# Reading a minibinder interface, one mutation at a time

The target is a DUF2846 domain-containing protein from Caulobacter.

Target sequence: MALHGKFASAALGLIVMLGASPAPAQISAQAAAPTGSENVFIFRAYAEPTLWSTTLKIDGRNVATLKQNSFTAVQVAAGAHKLKLGWPLLSAQNNAELQVDIEPDKTYYFAIIGAAGIDHVEGNIIYVRDGSGFVPVEPEKGAPAIQACCTFTAPAAVRRSGD

Starting binder sequence: MTIIYKEDKRIEVDLRLIDDGKARLELKAYDVDSDEVLQQETFTFDADEESIDRTLAAIFGGPGPVVRDLLLN

Co-folded model of the target and the binder:
């Protein structure tokens, strides 16, 4: 009774394990560089306020947390998508979003920008105006900018094609 | 004390000089509708002008100099 589950699971596990075992070293390379399949690159060369990391969401899913001088890369299906940029409550920076339309067979680069501006001051109160966002960048400028500025931050592990 | 309004949030900022030539900066974020403290953080750093300016610039970015002026009068 107790032995039937072990034998069946072990047999299937061995076949799957053999197929997956040859590539454990590829996990450490994922922390160092993109895989080459990505069509959307998001990078933060400089965005104020510099103390705080910002959270990137695509279509409501957390993709990465980006500090200064970092980038991430993802594969995004063709069609309409929403990029969101989230800042900690204490950062005094405003969140941002950008609606994008991804074409098949095109690679996209988006720079994260951020500067907190002052709308006006009343006594001891500062009213901040919006100063963060995404800027689309042509690939011939975006790729060299990333190479010059940025270290790779791997996107969230739950991100897979078709799942 | 200085107050920063950002969308639907109020951030209270207080800077105090403390012992040993240090400064303490306290940040409290409130929801403007519920008046509930959503988050707070405290930073301790050297109380010289350059350290204060650098810390406020890192925390606030462009508003940093105005925050400094309002806090220090």
């Amino acid at each position: 009774m107790a032995l039937h589950g072990k034998f069946a699971s072990a047999a299937l596990g061995l076949i799957v394990m053999l197929g997956a075992s040859p590539a454990p070293a590829q996990i450490s390379a994922q922390a160092a560089a993109p895989t080459g399949s990505e069509n959307v690159f998001i990078f933060r060369a400089y965005a104020e306020p510099t103390l705080w990391s910002t959270t990137l969401k695509i279509d409501g899913r957390n993709v990465a947390t980006l500090k200064q001088n970092s980038f991430t890369a993802v594969q995004v299906a063709a069609g309409a998508h929403k990029l969101k940029l989230g800042w900690p409550l204490l950062s005094a920076q405003n969140n941002a979003e950008l609606q994008v339309d991804i074409e098949p067979d095109k690679t996209y680069y988006f720079a994260i920008i951020g500067a907190a501006g002052i709308d006006h001051v009343e006594g001891n109160i500062i009213y901040v105006r919006d100063g963060s966002g995404f800027v689309p960048v042509e690939p011939e400028k975006g790729a060299p900018a990333i190479q010059a500025c940025c270290t790779f931050t791997a996107p969230a592990a739950v991100r897979r094609s078709g799942d | 004390m200085t107050i920063i309004y950002k969308e639907d949030k109020r951030i209270e900022v207080d800077l105090r000089l403390i012992d040993d030539g240090k400064a303490r900066l306290e940040l409290k974020a409130y929801d403007v509708d519920s008046d509930e403290v959503l988050q707070q953080e405290t930073f301790t750093f050297d109380a010289d002008e350059e350290s204060i300016d650098r810390t406020l610039a890192a925390i606030f970015g462009g508003p940093g100099p105005v925050v400094r002026d309002l806090l220090l009068n």

Every structure here, and every gain, loss or tie between designs, is a computed estimate rather than a measurement.

## Helix 1 and the loop after strand 1

The first candidate changes binder Ile59, in helix 1, to Val. So here's the deal with the Ile59 to Val variant: it is predicted to bind the target about as well as the parent, meaning the best design so far, so the starting design stays. Ile59 offers target Trp52 a hydrogen bond from its backbone. Val59 keeps that bond and also rests its side chain on target Leu51, while binder Lys6 gains a salt bridge with target Asp130. One nonpolar side chain has replaced another of similar size, which may be why little changes.

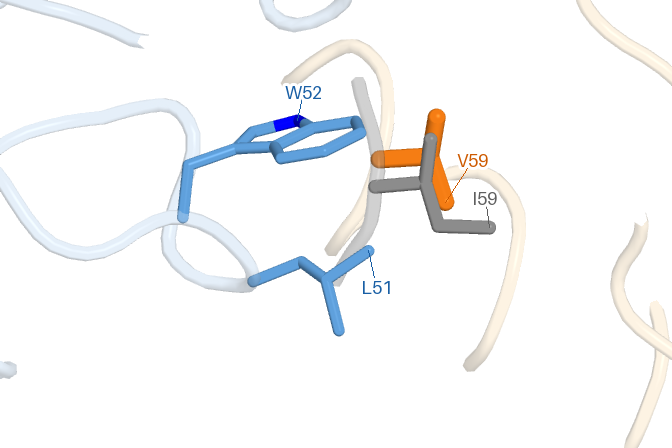
Ile59 to Val beside target Leu51 and Trp52, with the old side chain in gray, the new one in orange and the target's residues in blue. Only one of the repeated predictions is pictured each time, with dashes for its possible hydrogen bonds; some don't hold up in repeat predictions, and the text doesn't count them.

Next, Glu7, in the loop after strand 1, becomes Gly. Computed for Glu7 to Gly: tighter binding to the target, so this mutation is carried forward into a new parent. The contacts don't explain the gain. Glu7 only grazes target Asn94, and Gly7 has no lasting contact at all. Elsewhere, the backbone hydrogen bond from binder Gly62 to target Glu48 disappears.

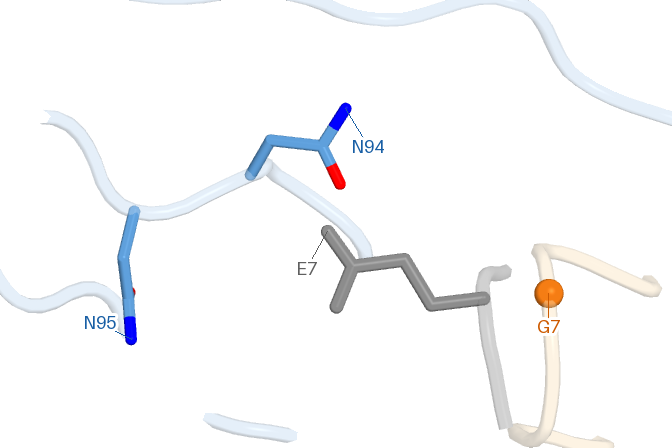
Glu7 to Gly near target Asn94 and Asn95.

The next candidate pairs Ile59 to Lys with Val66 to Ile, in helix 2. The double variant's affinity probably sinks far below the parent's, and the parent stays. Lys59 still touches target Leu51 and Trp52 and keeps its backbone bond to Trp52, and Ile66 still covers target Ile118 and Ile126, as Val66 does. What goes missing is binder Ile4's contact with Ile126 and binder Phe43's with Leu51. A charge placed among nonpolar neighbors may contribute, but this pair can't say which mutation does the harm.

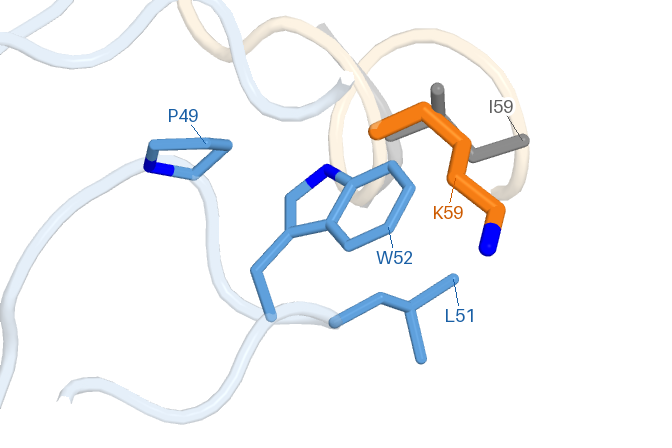
Ile59 to Lys beside target Pro49, Leu51 and Trp52.

## Strands 2 and 4, and helix 1 again

Lys9, on strand 2, now becomes His. Per the model, binding after Lys9 to His moves neither up nor down relative to the parent, which is kept. Lys9 lies against target Leu89, and His9 does the same. The contact is with a nonpolar residue, so lysine's full charge probably matters little here.

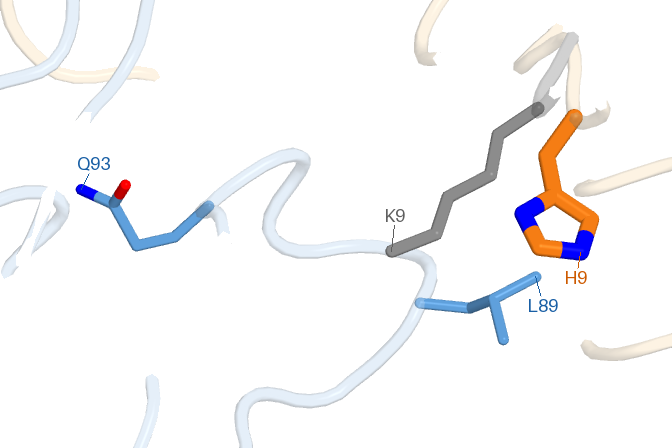
Lys9 to His near target Leu89 and Gln93.

On strand 4, Leu38 is replaced by Trp. If the binder is given Leu38 to Trp, it will likely bind the target worse, so the parent stands. Both side chains reach target Leu89, but with Trp38 in place, binder Leu27 on strand 3 loses its contact with target Leu90. The much bulkier tryptophan may be crowding its surroundings.

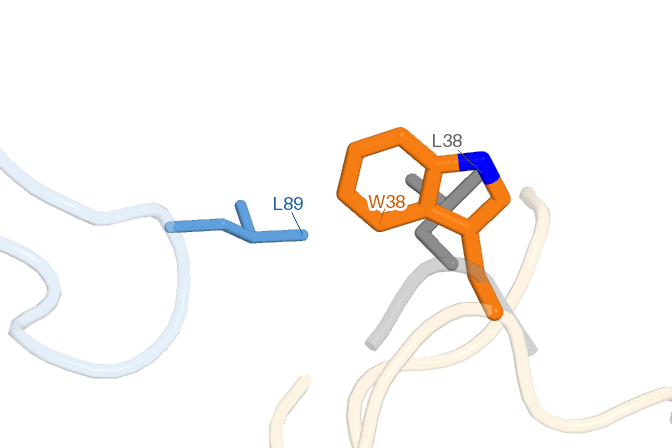
Leu38 to Trp against target Leu89.

Back in helix 1, Ile59 is cut down to Ala. So here's the deal with the Ile59 to Ala variant: its predicted binding is about the same, and the parent stays. In this parent, Ile59 touches target Leu51 and Trp52 and hydrogen-bonds to Trp52 through its backbone. Ala59 keeps only the backbone bond, and binder Ile4 also loses target Ile126. Alanine is smaller but still nonpolar, which may be why the loss is tolerated.

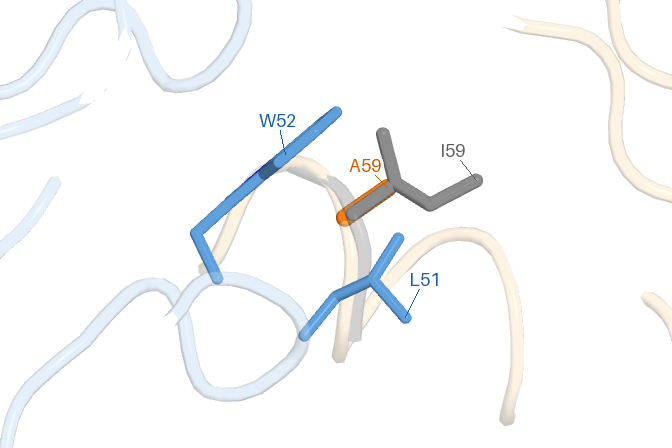
Ile59 to Ala beside target Leu51 and Trp52.

## Strand 1 and its neighbors

This candidate carries two mutations on strand 1, Ile3 to Tyr and Tyr5 to Phe. Computed for Ile3 to Tyr with Tyr5 to Phe: weaker binding to the target, so neither is kept. Tyr3 holds on to the backbone bonds with target Asn124 and Ile126, but its side chain now rests on Asn124 instead of Ile125. Phe5 keeps target Ile125 but loses Tyr127, along with the backbone bonds to Ile126 and Val128. Binder Val67 also lets go of Ile126. The lost backbone bonding is a plausible cause, though the two mutations aren't separated.

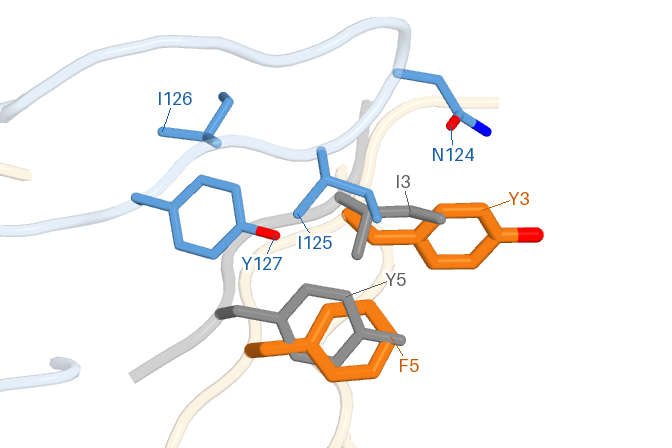
Ile3 to Tyr and Tyr5 to Phe along target Asn124, Ile125, Ile126 and Tyr127.

Another pair follows: Thr2 to Val on strand 1 and Gln39 to Asp on strand 4. The affinity of this variant probably rises above the parent's, and both mutations are carried forward. Val2 touches target Ile126, just as Thr2 does. Asp39 keeps Gln39's contact with target Leu90 but gives up Leu89. Gly62 regains its backbone bond to Glu48, while binder Ile4 loses Ile126 and binder Glu41 loses Leu90. Valine is the less polar match for Ile126, which may help, but the credit can't be divided between the two.

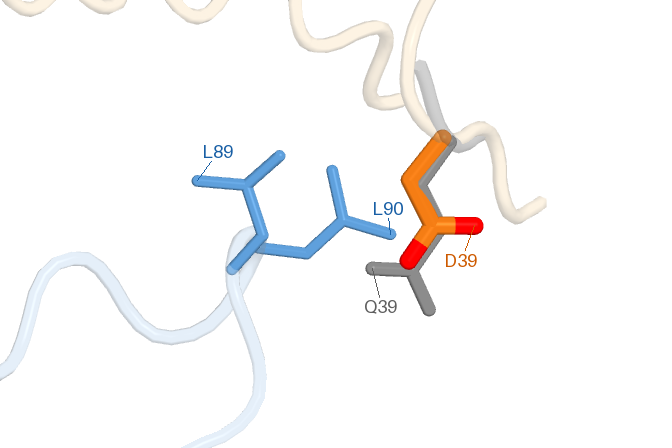
Gln39 to Asp near target Leu89 and Leu90.

Now Ala58, in helix 1, becomes Leu, and Pro63, in helix 2, becomes Ala. Per the model, binding after Ala58 to Leu and Pro63 to Ala stays level with the parent, which remains in place. Leu58 keeps its backbone bond with target Leu51 but loses the one with Thr50 and its side-chain contact with Leu51. Ala63 still touches target Ile118 but no longer Ala116 or Gly117. In return, Lys6's side chain bonds to the backbone of target Pro88, and binder Phe60 reaches Ala92. Binder Ile4 trades Val128 for Ile126, and Phe43 loses Trp52. The gains and losses may roughly cancel.

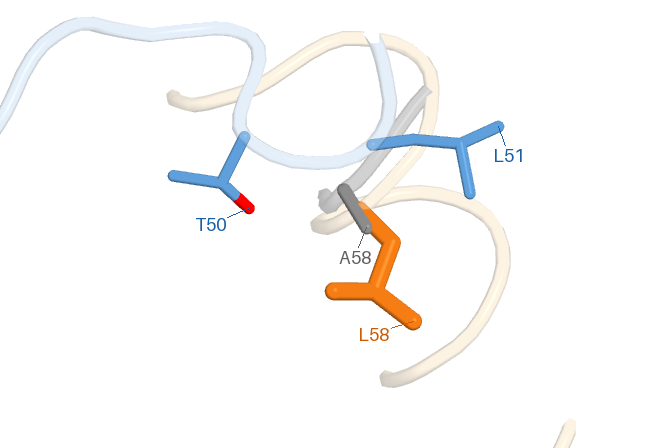
Ala58 to Leu beside target Thr50 and Leu51.

Tyr5 is then changed on its own, to His. If the binder is given Tyr5 to His, it will likely bind the target no differently, and the parent stays. His5 keeps everything Tyr5 has: contact with target Ile125 and Tyr127, and backbone bonds with Ile126 and Val128. Histidine is also aromatic with a polar edge, so it may simply be a close enough substitute.

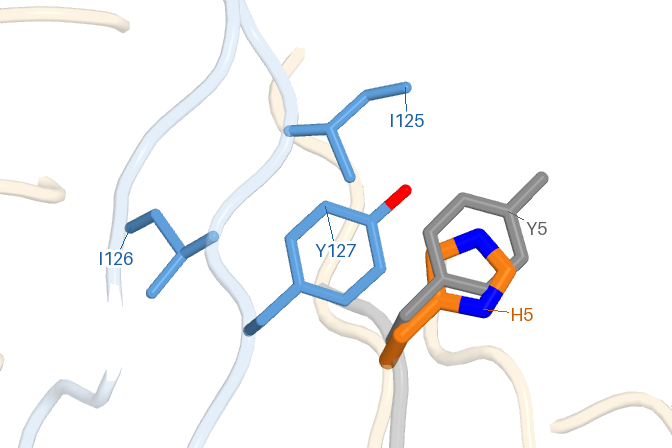
Tyr5 to His beside target Ile125, Ile126 and Tyr127.

## Around target Trp52

Ile59 to Phe comes together with Val66 to Ile. So here's the deal with this double variant: it is predicted to bind the target far worse, and the parent stays. The local contacts hardly show why. Phe59 still touches target Leu51 and Trp52 and keeps the backbone bond, and Ile66 still covers Ile118 and Ile126. The only listed loss is binder Ile11's contact with Leu90. Both new side chains are larger, so crowding is possible, but neither mutation is isolated.

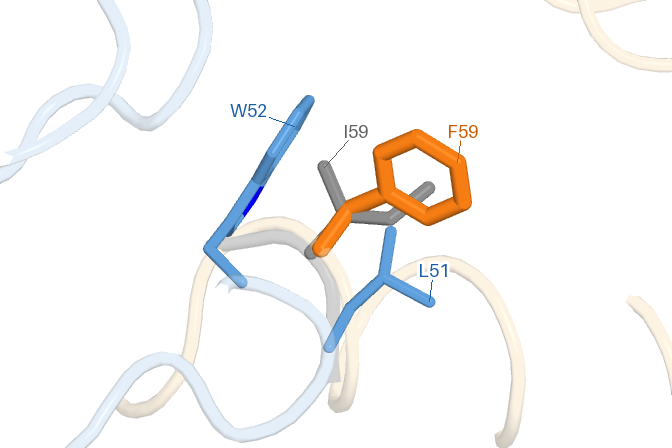
Ile59 to Phe beside target Leu51 and Trp52.

The next candidate joins Tyr5 to Phe with Phe60 to Asn, in helix 1. Computed for Tyr5 to Phe with Phe60 to Asn: much weaker binding to the target, so the parent is unchanged. Phe5 keeps target Ile125 and Tyr127 and the backbone bond with Ile126, but loses the one with Val128. Residue 60 makes only light contact with target Pro49 and Ala116, before and after. Lys6 loses Val128, and Gly62 loses its bond to Glu48. The missing backbone bonds may matter, but the blame can't be assigned to either mutation.

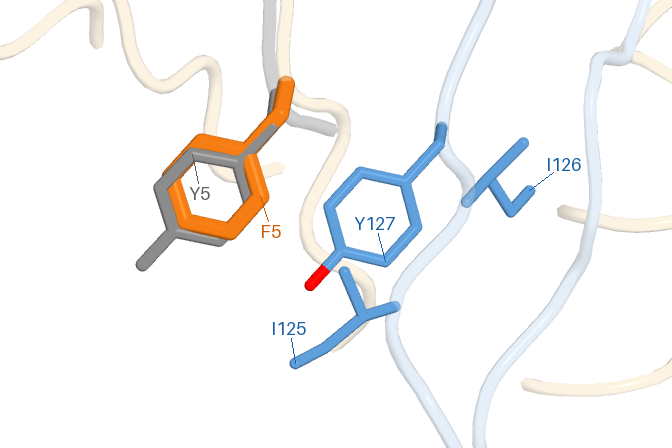
Tyr5 to Phe beside target Ile125, Ile126 and Tyr127.

On strand 4, Glu41 becomes Arg, which reverses its charge. The Glu41 to Arg variant's affinity probably stays level with the parent's, and the parent is kept. Glu41 only brushes target Trp52 and Leu90, whereas Arg41 settles more firmly on Trp52. Since opposite charges give the same prediction, charge seems to count for little at this position.

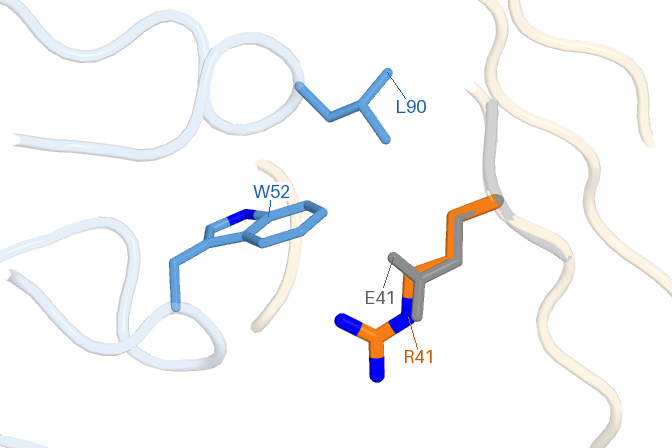
Glu41 to Arg near target Trp52 and Leu90.

Ile59 changes alone again, this time to Ser. Per the model, binding after Ile59 to Ser moves downward relative to the parent, which stays. Ser59 keeps the backbone bond to target Trp52 but loses the side-chain contacts with Leu51 and Trp52. Ala59 gives up the same contacts without a predicted cost, so serine's polarity is a likelier culprit than its small size.

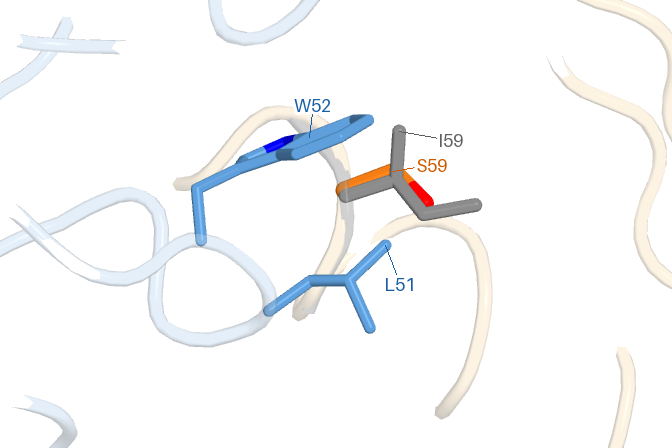
Ile59 to Ser beside target Leu51 and Trp52.

Phe43 to Leu, on strand 4, is now combined with Ile59 to Asp. If the binder is given both, it will likely bind the target worse, so neither is carried forward. Phe43 rests on target Leu51 and Trp52, while Leu43 makes only faint contact with Leu51. Asp59 keeps just its backbone bond to Trp52. Lys6 gains a side-chain bond to the backbone of target Ser91 but loses Asn94, Asp39 picks up Leu89, and Ile11 loses Ala92. Losing an aromatic ring and adding a charge beside nonpolar residues could each hurt, and the pair doesn't tell them apart.

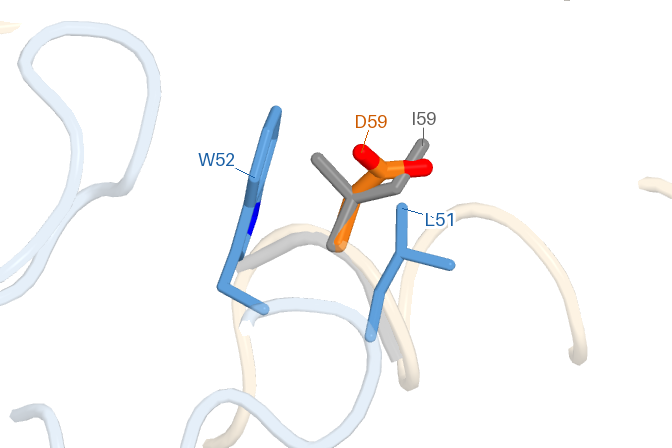
Ile59 to Asp beside target Leu51 and Trp52.

## Helix 2, strand 3 and the first residue

In helix 2, Pro63 becomes Leu and Val66 becomes Thr. So here's the deal with this double variant: it is predicted to bind the target better, and both mutations join the parent. Leu63 keeps Pro63's contacts with target Ala116, Gly117 and Ile118 and adds Ile126. Thr66 still touches Ile118 and Ile126. Lys6's side chain now bonds to the backbones of target Pro88 and Ser91, though it loses Asn94. Ile4 swaps Val128 for Ile126, and Ile11 loses Ala92. Leucine's larger nonpolar side chain seems well suited to this patch, but threonine's share is unknown.

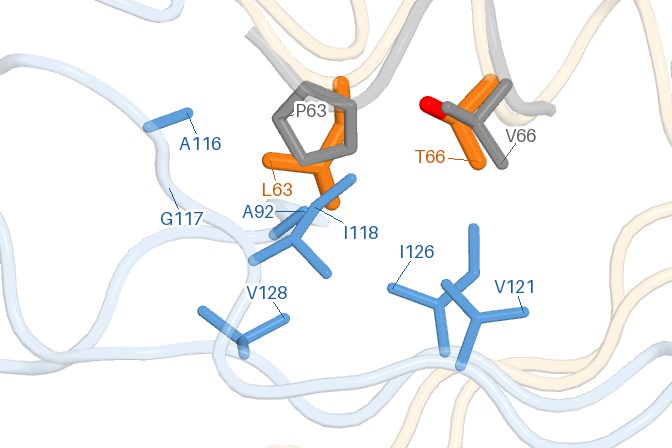
Pro63 to Leu and Val66 to Thr among target Ala92, Ala116, Gly117, Ile118, Val121, Ile126 and Val128.

Leu27 to Lys, on strand 3, arrives with Leu70 to Met, in helix 2. Computed for Leu27 to Lys with Leu70 to Met: weaker binding to the target, and the parent stays. Lys27 loses target Trp52 but keeps Leu90, and its side chain adds a bond to Leu90's backbone. Met70 keeps target Asn124 and Ile126 and gains Val121. Meanwhile, Lys6 trades its bonds to Pro88 and Ser91 for contacts with Gln93 and Asn94, and Ile11 trades Leu90 for Ala92. A charge in a largely nonpolar spot may cost more than its new bond returns, though the mutations weren't tested apart.

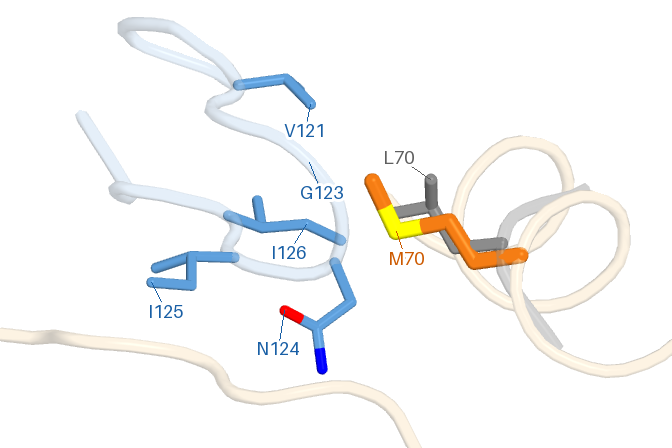
Leu70 to Met near target Val121, Gly123, Asn124, Ile125 and Ile126.

Also on strand 3, Ala29 becomes Lys. The Ala29 to Lys variant's affinity probably sinks far below the parent's, so the parent holds. Lys29 keeps the contact with target Leu89 and adds a side-chain bond to its backbone. Around it, though, Lys9 loses Leu89, Ile11 loses Leu90, and Lys6 exchanges its bond to Pro88 for one to Ala92's backbone, also touching Asn94. A long, charged side chain in place of a very small one may be disturbing its neighbors.

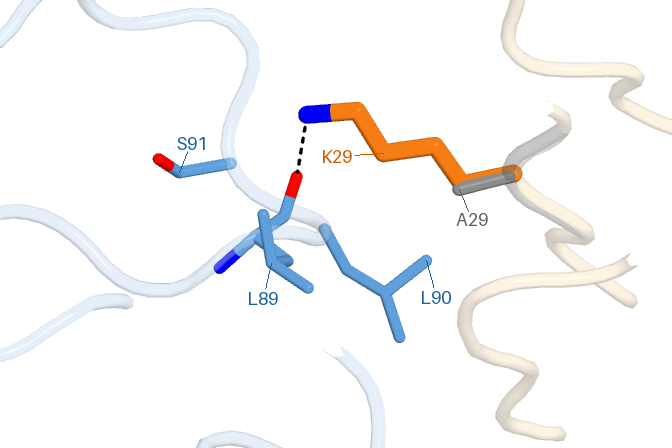
Ala29 to Lys near target Leu89, Leu90 and Ser91, with the old binder laid onto the new pose.

Finally, Met1, in the loop before strand 1, becomes Asn. Per the model, binding after Met1 to Asn moves neither up nor down, and the parent stays. Met1 bonds to target Asn124 through its backbone, and Asn1 keeps that bond and adds another to the same residue. Against this, Ile59 loses Leu51 and Leu63 loses Gly117. The extra polar contact may be offset by those losses.

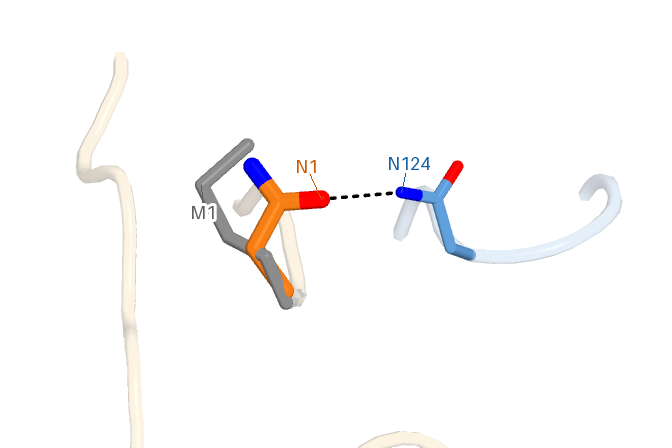
Met1 to Asn beside target Asn124.

## The finished complex

The last parent is the overall best. It differs from the start by Thr2 to Val, Glu7 to Gly, Gln39 to Asp, Pro63 to Leu and Val66 to Thr, and is predicted to bind far better.

Final binder sequence: MVIIYKGDKRIEVDLRLIDDGKARLELKAYDVDSDEVLDQETFTFDADEESIDRTLAAIFGGLGPTVRDLLLN

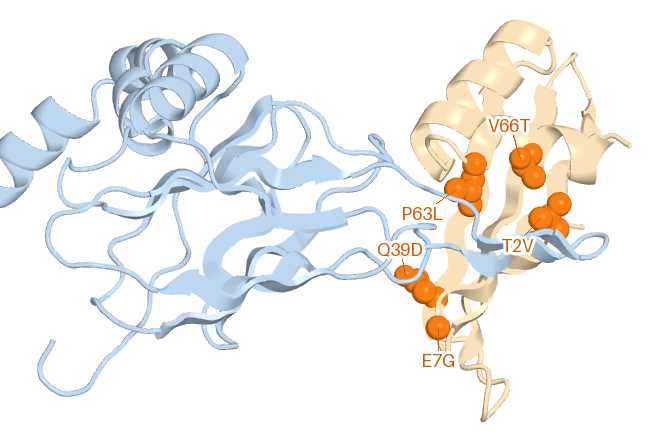
The whole final complex, with the target in pale blue, the binder in pale orange and the side chains that differ from the start as orange spheres.

## What this target wants from a binder

The predictions favor a strand 1 that bonds backbone to backbone with target Asn124, Ile126 and Val128, through binder residues 3 and 5. Position 5 accepts Tyr or His. Phe appears only in weaker candidates, always with a second mutation, so its own effect is open. Nonpolar side chains at positions 2, 3 and 4 suit target Ile125 and Ile126. Lys6 reaches the backbone around target Pro88 to Gln93, although no mutation tests it.

Over target Leu89 and Leu90, the predictions favor a small residue at 29 and Leu rather than Trp at 38. Leu27 looks worth keeping, with the doubt that its replacement was tested only in a pair. Positions 9 and 41 are more forgiving.

Near target Leu51 and Trp52, position 59 wants a nonpolar side chain: Ile, Val and Ala come out level, while Ser is worse. Charged residues there appear only in weaker pairs, as does the loss of Phe43's ring. In helix 2, Leu63 and Thr66 came in together with a predicted gain, facing Ile118 and Ile126. Ile at 66 is best treated with caution, since it features in two large predicted drops but was never tried alone.